# A nanobody against an addiction module toxin

A loop phenylalanine, with a tyrosine beside it and another close by, gives an aromatic character to this site on an addiction module toxin from the Patescibacteria group. Our binder is a nanobody, and our target may be a single domain of the toxin. Every structure and every change in binding here comes from computation, not experiment.

Target sequence: MYSIIRTKAFERSYKRLKQSGMKEQVIDSLKNVIDTLASGKTLASNHRDHKLTGYFSEYRECHVRPNLLLVYQIDHGNLILILVDIGSHPYLFG

Starting nanobody: QVQLVESGGGLVRTGGSLRLSCAASGSSFFIPAVKWYRQAPGLQREWIATIKSLGRTEYASSVEGRFTGSRENEETVYLYLNNLEPEDTAVYYCEVLVLRGGASYWGQGTQVTVSS

Co-folded model of the target and the binder:
């Protein structure tokens, strides 16, 4: 299992989403995505997991939902999963 | 809302050492990489080092072997300047790009002066 690090940005963005009425099924989907990543396993293709480009190429993003993205870093050598941020595409990259 | 502050500059003799820091404050954000630049009087700003998010470092040839970068945490990186020479006299700046909006932020700079 990987060590999970939640950045301050992720914590605040997640809190905002929960306060806006995040449905239980979305929370469950996020937990499943995080658990899969923390197990070192590949996400199913529907999550469209991929590396970001350019300046942010150390990051990956995946779709928890079509309009809800998780931005993360993963270091397989040190078994570290960093939850960098979460939100819609315009919120994250706007 | 996001502020970068460089610190640790000063006056040192040739062969001396300084530790510069780049600290971010303000709204919550994650800093993916910190780039260090310097600008000597009358010259263009030059890139000297990059400290990546997981601690890997890259250096310009002019400072490699003498300068060492490290990441302390999400908000703070250090640049250790060793074996300083008068040619290292400059204002040192850090730059970050923030994930949200792709905005670039710069600090005000910190003066390093190396006397012979």

Residues are numbered sequentially along each chain, not by an antibody scheme. All mutations are in the nanobody, and each mutant is built on and compared with the reference, the best design so far.

## The aromatic loop and the C-terminal tail

Gly101 in CDR3 only grazes the toxin's last residues, Leu92, Phe93 and Gly94, so what does p.Gly101Arg do? Predicted binding is about the same, and the reference stays. The arginine finds no steady partner, which suggests that its long, charged side chain has little to do here.

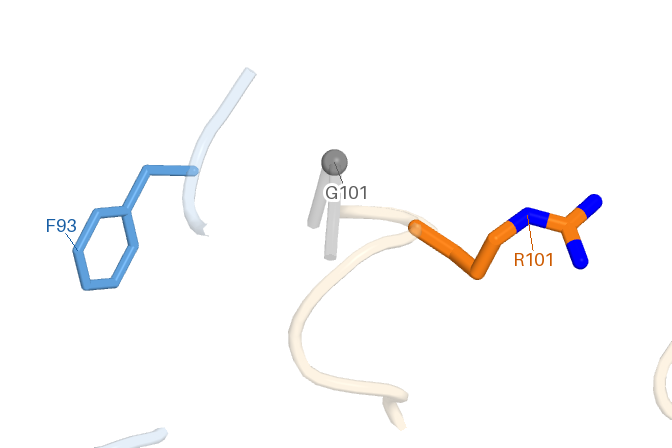
The p.Gly101Arg mutation near toxin Phe93; in close-ups the old side chain is gray, the new one orange and toxin residues blue. Throughout, dashed lines are the polar contacts of just the one model drawn; only those that persist from model to model count as bonds in the text.

What about p.Pro32Phe with p.Leu97Val? Pro32 in CDR1 rests against toxin Phe56 and Tyr59, while Leu97 in CDR3 contacts Tyr55 and Phe56 and hydrogen-bonds to Tyr55 through its backbone. The score is essentially unchanged, so neither is kept. Phe32 gains a backbone hydrogen bond to Tyr59 but loses proline's packing, and Val97 keeps its packing but loses the hydrogen bond. Gains and losses may cancel.

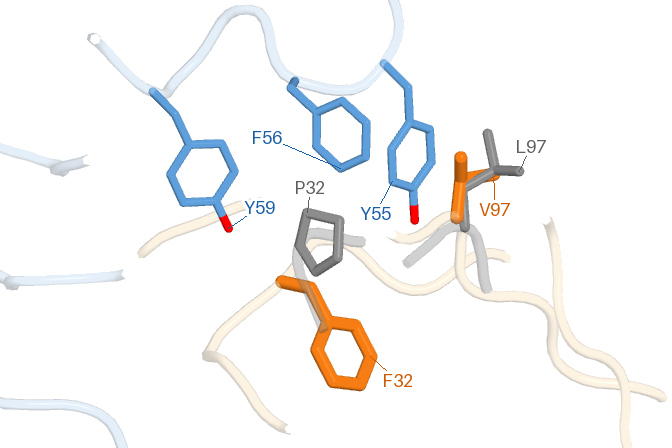
The p.Pro32Phe and p.Leu97Val mutations with toxin Tyr55, Phe56 and Tyr59.

Suppose p.Pro32Ala comes with p.Lys52Arg, at a CDR2 lysine lying against toxin Glu58? This mutant is superior by the score and becomes the reference. Ala32 retains both aromatic contacts and adds the backbone bond to Tyr59, Arg52 stays against Glu58, and Gly101 now forms a backbone hydrogen bond with toxin Leu92. Unlike proline, alanine has an amide hydrogen to donate, and it is small enough for close packing. That may help, though the two mutations share the credit.

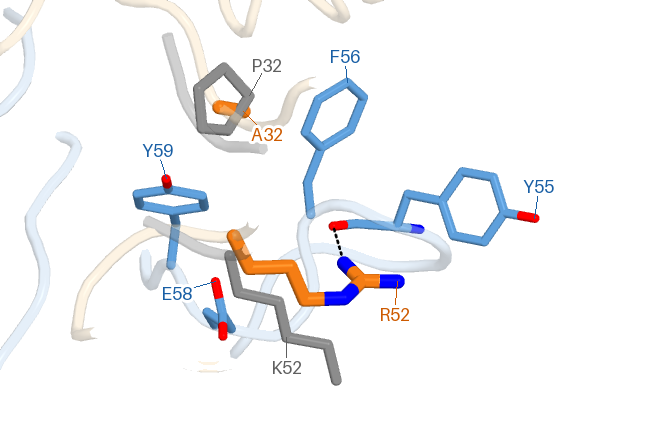
The p.Pro32Ala and p.Lys52Arg mutations with toxin Tyr55, Phe56, Glu58 and Tyr59.

Phe30 in CDR1 lies against toxin Thr7, Tyr59 and Val84, and Gly102 in CDR3 brushes Phe56. How does p.Phe30Tyr with p.Gly102Val fare? It is a poorer predicted binder. Tyr30 keeps the same partners and Val102 engages Phe56 and Phe93, so the contacts do not explain the loss.

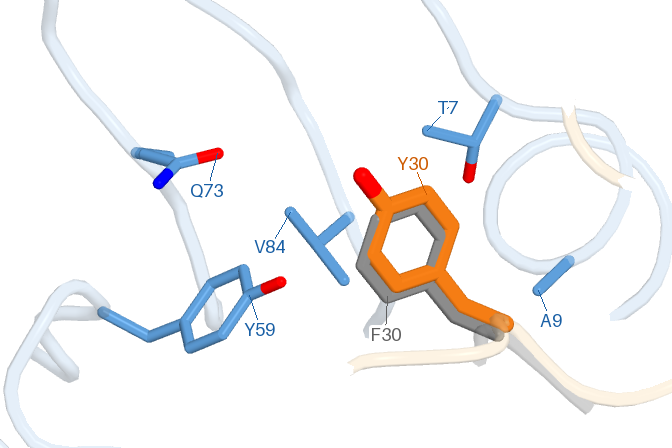
The p.Phe30Tyr mutation with toxin Thr7, Ala9, Tyr59, Gln73 and Val84.

Leu97 now leans on toxin Tyr55, with Gly102 still at the edge of Phe56. What follows from p.Leu97Arg with p.Gly102Met? Predicted binding is weaker. Arg97 reaches Tyr55 and Phe56, and Met102 reaches Phe56 and Phe93, but Gly101 loses its bond to Leu92. The added bulk may displace the CDR3 backbone.

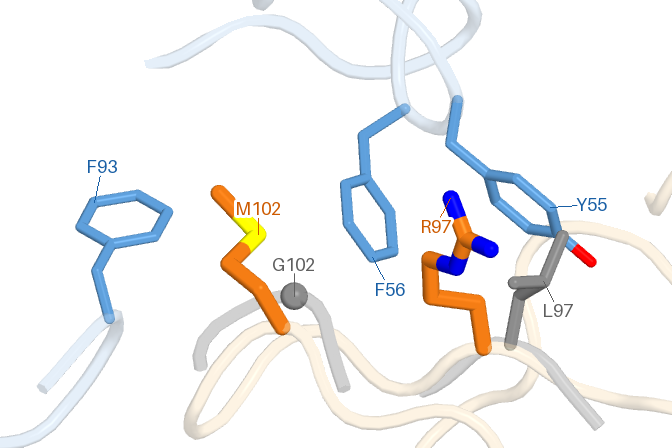
The p.Leu97Arg and p.Gly102Met mutations with toxin Tyr55, Phe56 and Phe93.

## The first helix, the strands and the tail

Ser28 in CDR1 sits against Arg12 on the toxin's first helix. What comes of p.Ser28Asp? A predicted gain, and this mutant becomes the reference. Asp28 also lies against Arg12, without a salt bridge in this model. A negative charge probably suits a helix that displays both Arg12 and Arg16.

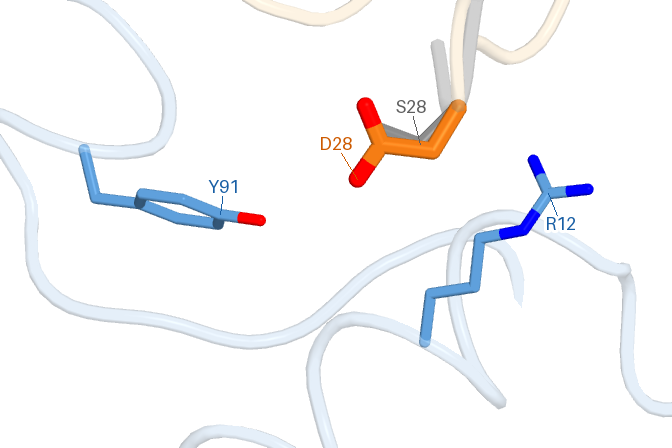
The p.Ser28Asp mutation with toxin Arg12 and Tyr91.

Leu54 in CDR2 covers Gln73, Asp75 and Ile82 on the toxin's strands. How does p.Leu54Ser compare? It is inferior by the score. Ser54 hydrogen-bonds to Glu58 but gives up the strand contacts, and the bonds from Ala32 to toxin Tyr59 and from Ser53 to toxin Gln73 vanish. Leucine seems to hold this region in place in a way a small polar residue cannot.

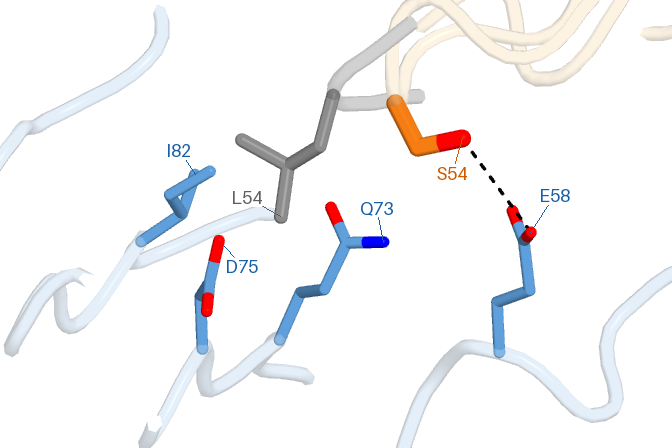
The p.Leu54Ser mutation with toxin Glu58, Gln73, Asp75 and Ile82.

With Gly101 bonded to the backbone of toxin Leu92, what does p.Gly101Ser do? It is predicted to impair binding. Ser101 lacks that bond and merely skims Phe93, while nanobody Leu99 loses contact with Tyr59. A shift in CDR3 is a plausible cause.

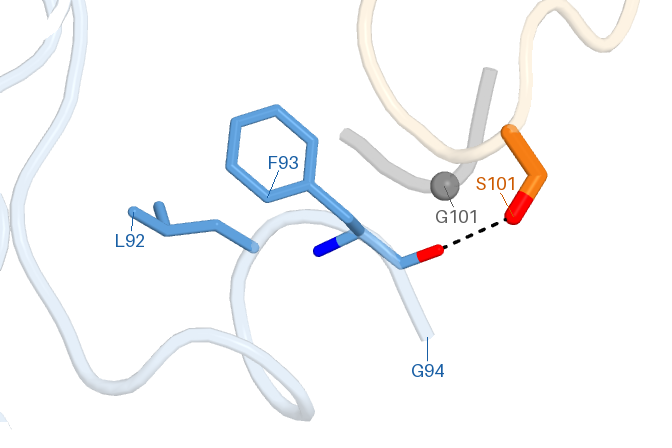
The p.Gly101Ser mutation with toxin Leu92, Phe93 and Gly94.

And if p.Leu54Ser and p.Gly101Arg together alter the strand contact and the residue bonded to Leu92? The result is a predicted loss. Arg101 preserves the bond and contacts Phe93, so glycine is not essential for it. Ser54 again trades the strands for Glu58 and, having lost on its own, is the likelier cause.

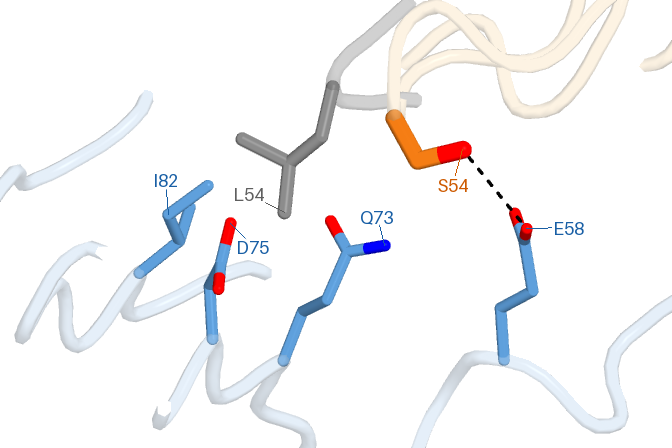
The p.Leu54Ser mutation with toxin Glu58, Gln73, Asp75 and Ile82.

## CDR1 and its neighboring loops

In CDR1, Phe29 has only a glancing contact with toxin Ala9, and Val34 has no steady partner. What should we expect from p.Phe29Gly with p.Val34Thr? Predicted binding is far stronger, and both mutations enter the reference. Neither new residue makes substantial contact, but Asp28 gains a backbone hydrogen bond and a salt bridge to toxin Arg12, and framework Glu75 settles against toxin Lys8. Glycine's flexibility may let CDR1 fit the helix more closely, although its effect cannot be separated from threonine's.

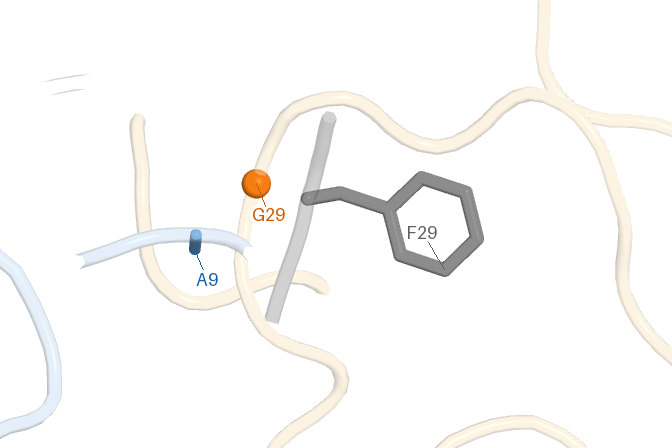
The p.Phe29Gly mutation beside toxin Ala9.

Asp28 now pairs with both Arg12 and Arg16 of the toxin, and Leu54 still covers the strands. Where do p.Asp28Leu and p.Leu54Phe take us? To a large predicted loss. Leu28 has no lasting contact, Phe54 touches Thr7 and Ile82 but leaves Gln73 and Asp75, and Ala32 loses its bond to Tyr59. Removing the charge probably matters, and the larger ring may add to the cost.

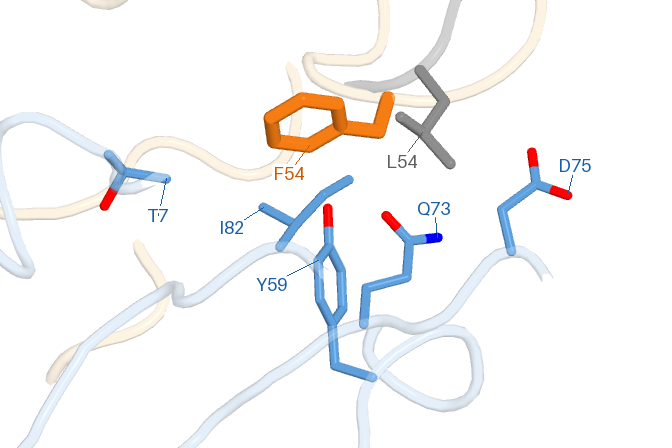
The p.Leu54Phe mutation with toxin Thr7, Tyr59, Gln73, Asp75 and Ile82.

What happens with p.Leu97Ser and p.Gly102Thr, where leucine rests on toxin Tyr55 and glycine skirts Phe56? The mutant is inferior by the score. Ser97 contacts and hydrogen-bonds to Tyr55, and Thr102 meets Phe56, but a salt bridge between nanobody Arg56 and toxin Glu58 disappears. Each replacement of Gly102 has come with a loss, hinting that a side chain is unwelcome there, though none is tested alone.

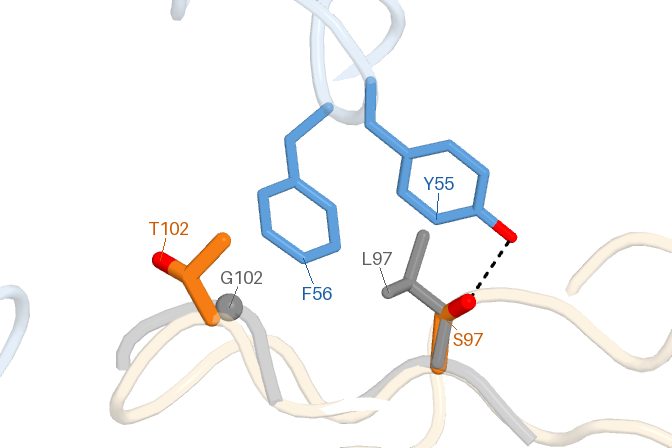
The p.Leu97Ser and p.Gly102Thr mutations with toxin Tyr55 and Phe56.

In CDR2, Ser53 hydrogen-bonds to toxin Tyr59 and Gln73, and Arg56 makes that bridge to Glu58. How do p.Ser53Gln and p.Arg56Gln perform? They are predicted to impair binding. The glutamines make only faint contact with Tyr59 and Glu58, respectively. Polarity alone seems a weak substitute for a well-placed hydroxyl and a positive charge.

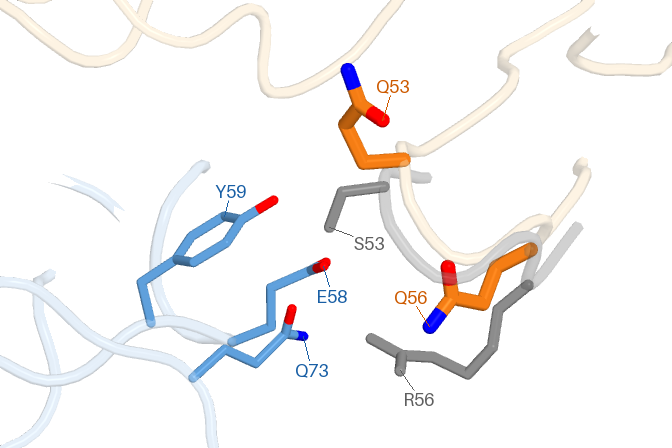
The p.Ser53Gln and p.Arg56Gln mutations with toxin Glu58, Tyr59 and Gln73.

What if p.Asp28Tyr changes the partner of the toxin's arginines while p.Phe30Thr changes the ring against Thr7, Tyr59 and Val84? The mutant is a far poorer predicted binder. Tyr28 finds no steady partner, Thr30 keeps Tyr59 and Val84 but loses Thr7, and Ser27 loses a backbone bond to toxin Arg12. CDR1 appears to loosen, and new CDR3 contacts with the tail do not compensate.

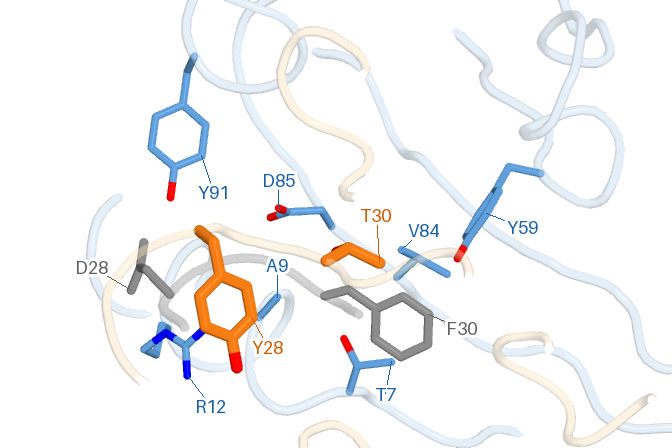
The p.Asp28Tyr and p.Phe30Thr mutations with toxin Thr7, Ala9, Arg12, Tyr59, Val84, Asp85 and Tyr91.

## The hydrophobic patch and the helix arginines

Leu99 in CDR3 nestles among toxin Phe56, Tyr59 and Val71. What is the effect of p.Leu99Tyr? Predicted binding is much weaker. Tyr99 keeps Phe56 and Val71 and reaches Leu52 and Phe93, but loses Tyr59. A rigid ring with a polar tip probably fits this hydrophobic spot less well, despite touching more of it.

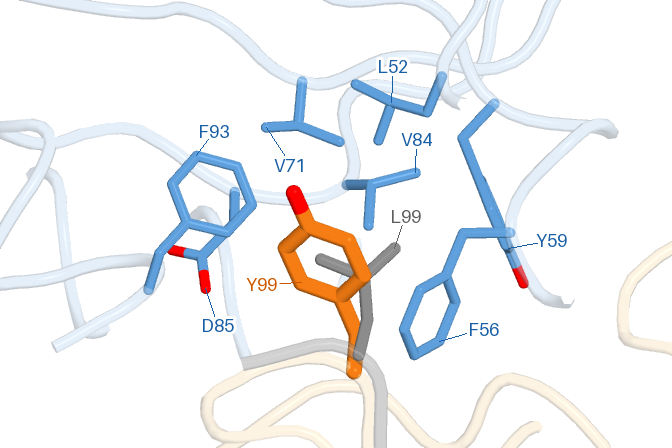
The p.Leu99Tyr mutation with toxin Leu52, Phe56, Tyr59, Val71, Val84, Asp85 and Phe93.

How about p.Asp28Glu with p.Ser53Gly, at the residues that engage the toxin's Arg12 and Arg16 and its Tyr59 and Gln73? This is a predicted loss. Glu28 holds Arg12 but not Arg16, and Gly53 loses serine's hydrogen bonds. Either the longer acid or the missing hydroxyl could be responsible.

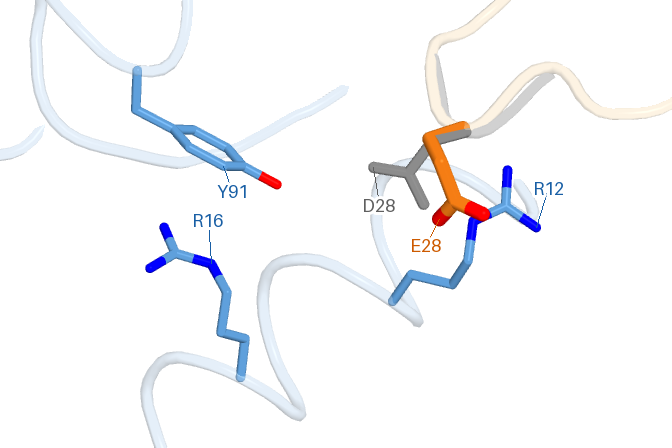
The p.Asp28Glu mutation with toxin Arg12, Arg16 and Tyr91.

What does p.Asp28Val do on its own, at the aspartate bridging toxin Arg12 and Arg16? The mutant is far inferior by the score. Val28, like leucine and tyrosine before it, makes no stable contact. This single mutation is the clearest evidence that the arginines favor an acidic partner over a hydrophobic one.

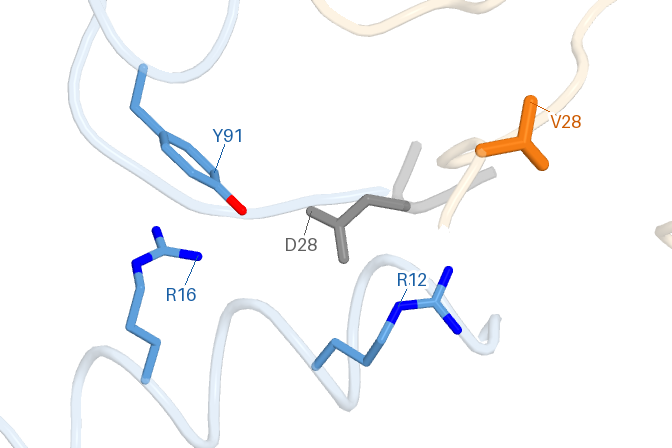
The p.Asp28Val mutation with toxin Arg12, Arg16 and Tyr91.

## What the toxin asks of a binder

The best design carries p.Ser28Asp, p.Phe29Gly, p.Pro32Ala, p.Val34Thr and p.Lys52Arg. It is a far better predicted binder than the start, and its interface is modelled with confidence.

Final nanobody: QVQLVESGGGLVRTGGSLRLSCAASGSDGFIAATKWYRQAPGLQREWIATIRSLGRTEYASSVEGRFTGSRENEETVYLYLNNLEPEDTAVYYCEVLVLRGGASYWGQGTQVTVSS

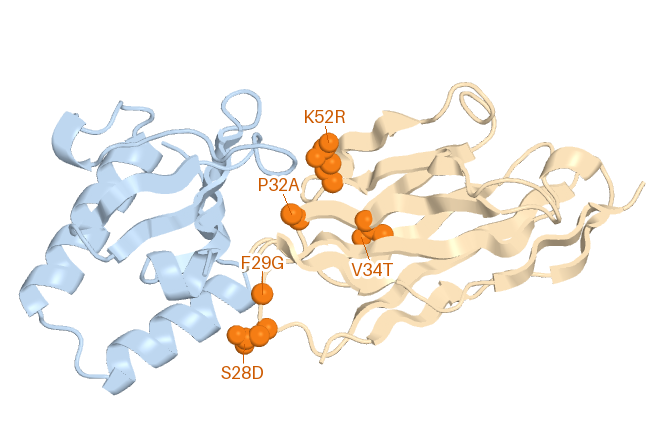
The final complex, with the toxin pale blue, the nanobody pale orange and side chains that differ from the start as orange spheres.

The predictions favor an acid at nanobody position 28, preferably aspartate, facing toxin Arg12 and Arg16, supported by the Gly29 and Thr34 pair. Around toxin Phe56 and Tyr59, they favor leucine at 99 and alanine at 32, with Phe30 alongside and Leu97 on Tyr55. In CDR2, they favor Leu54 over the strands, Ser53 for hydrogen bonds, and arginines at 52 and 56 near toxin Glu58.

Other contacts go untested by mutation. Nanobody Arg100 pairs with toxin Asp85 and hydrogen-bonds to Ser13 and Tyr91, Lys35 bonds to toxin Tyr55, and framework Glu74 and Glu75 engage toxin Lys8.

The predictions argue against hydrophobic or aromatic residues at 28, tyrosine at 99 and serine at 54 or 101, and more tentatively against any side chain at 102. On this surface they favor matched charge and close fit over added bulk.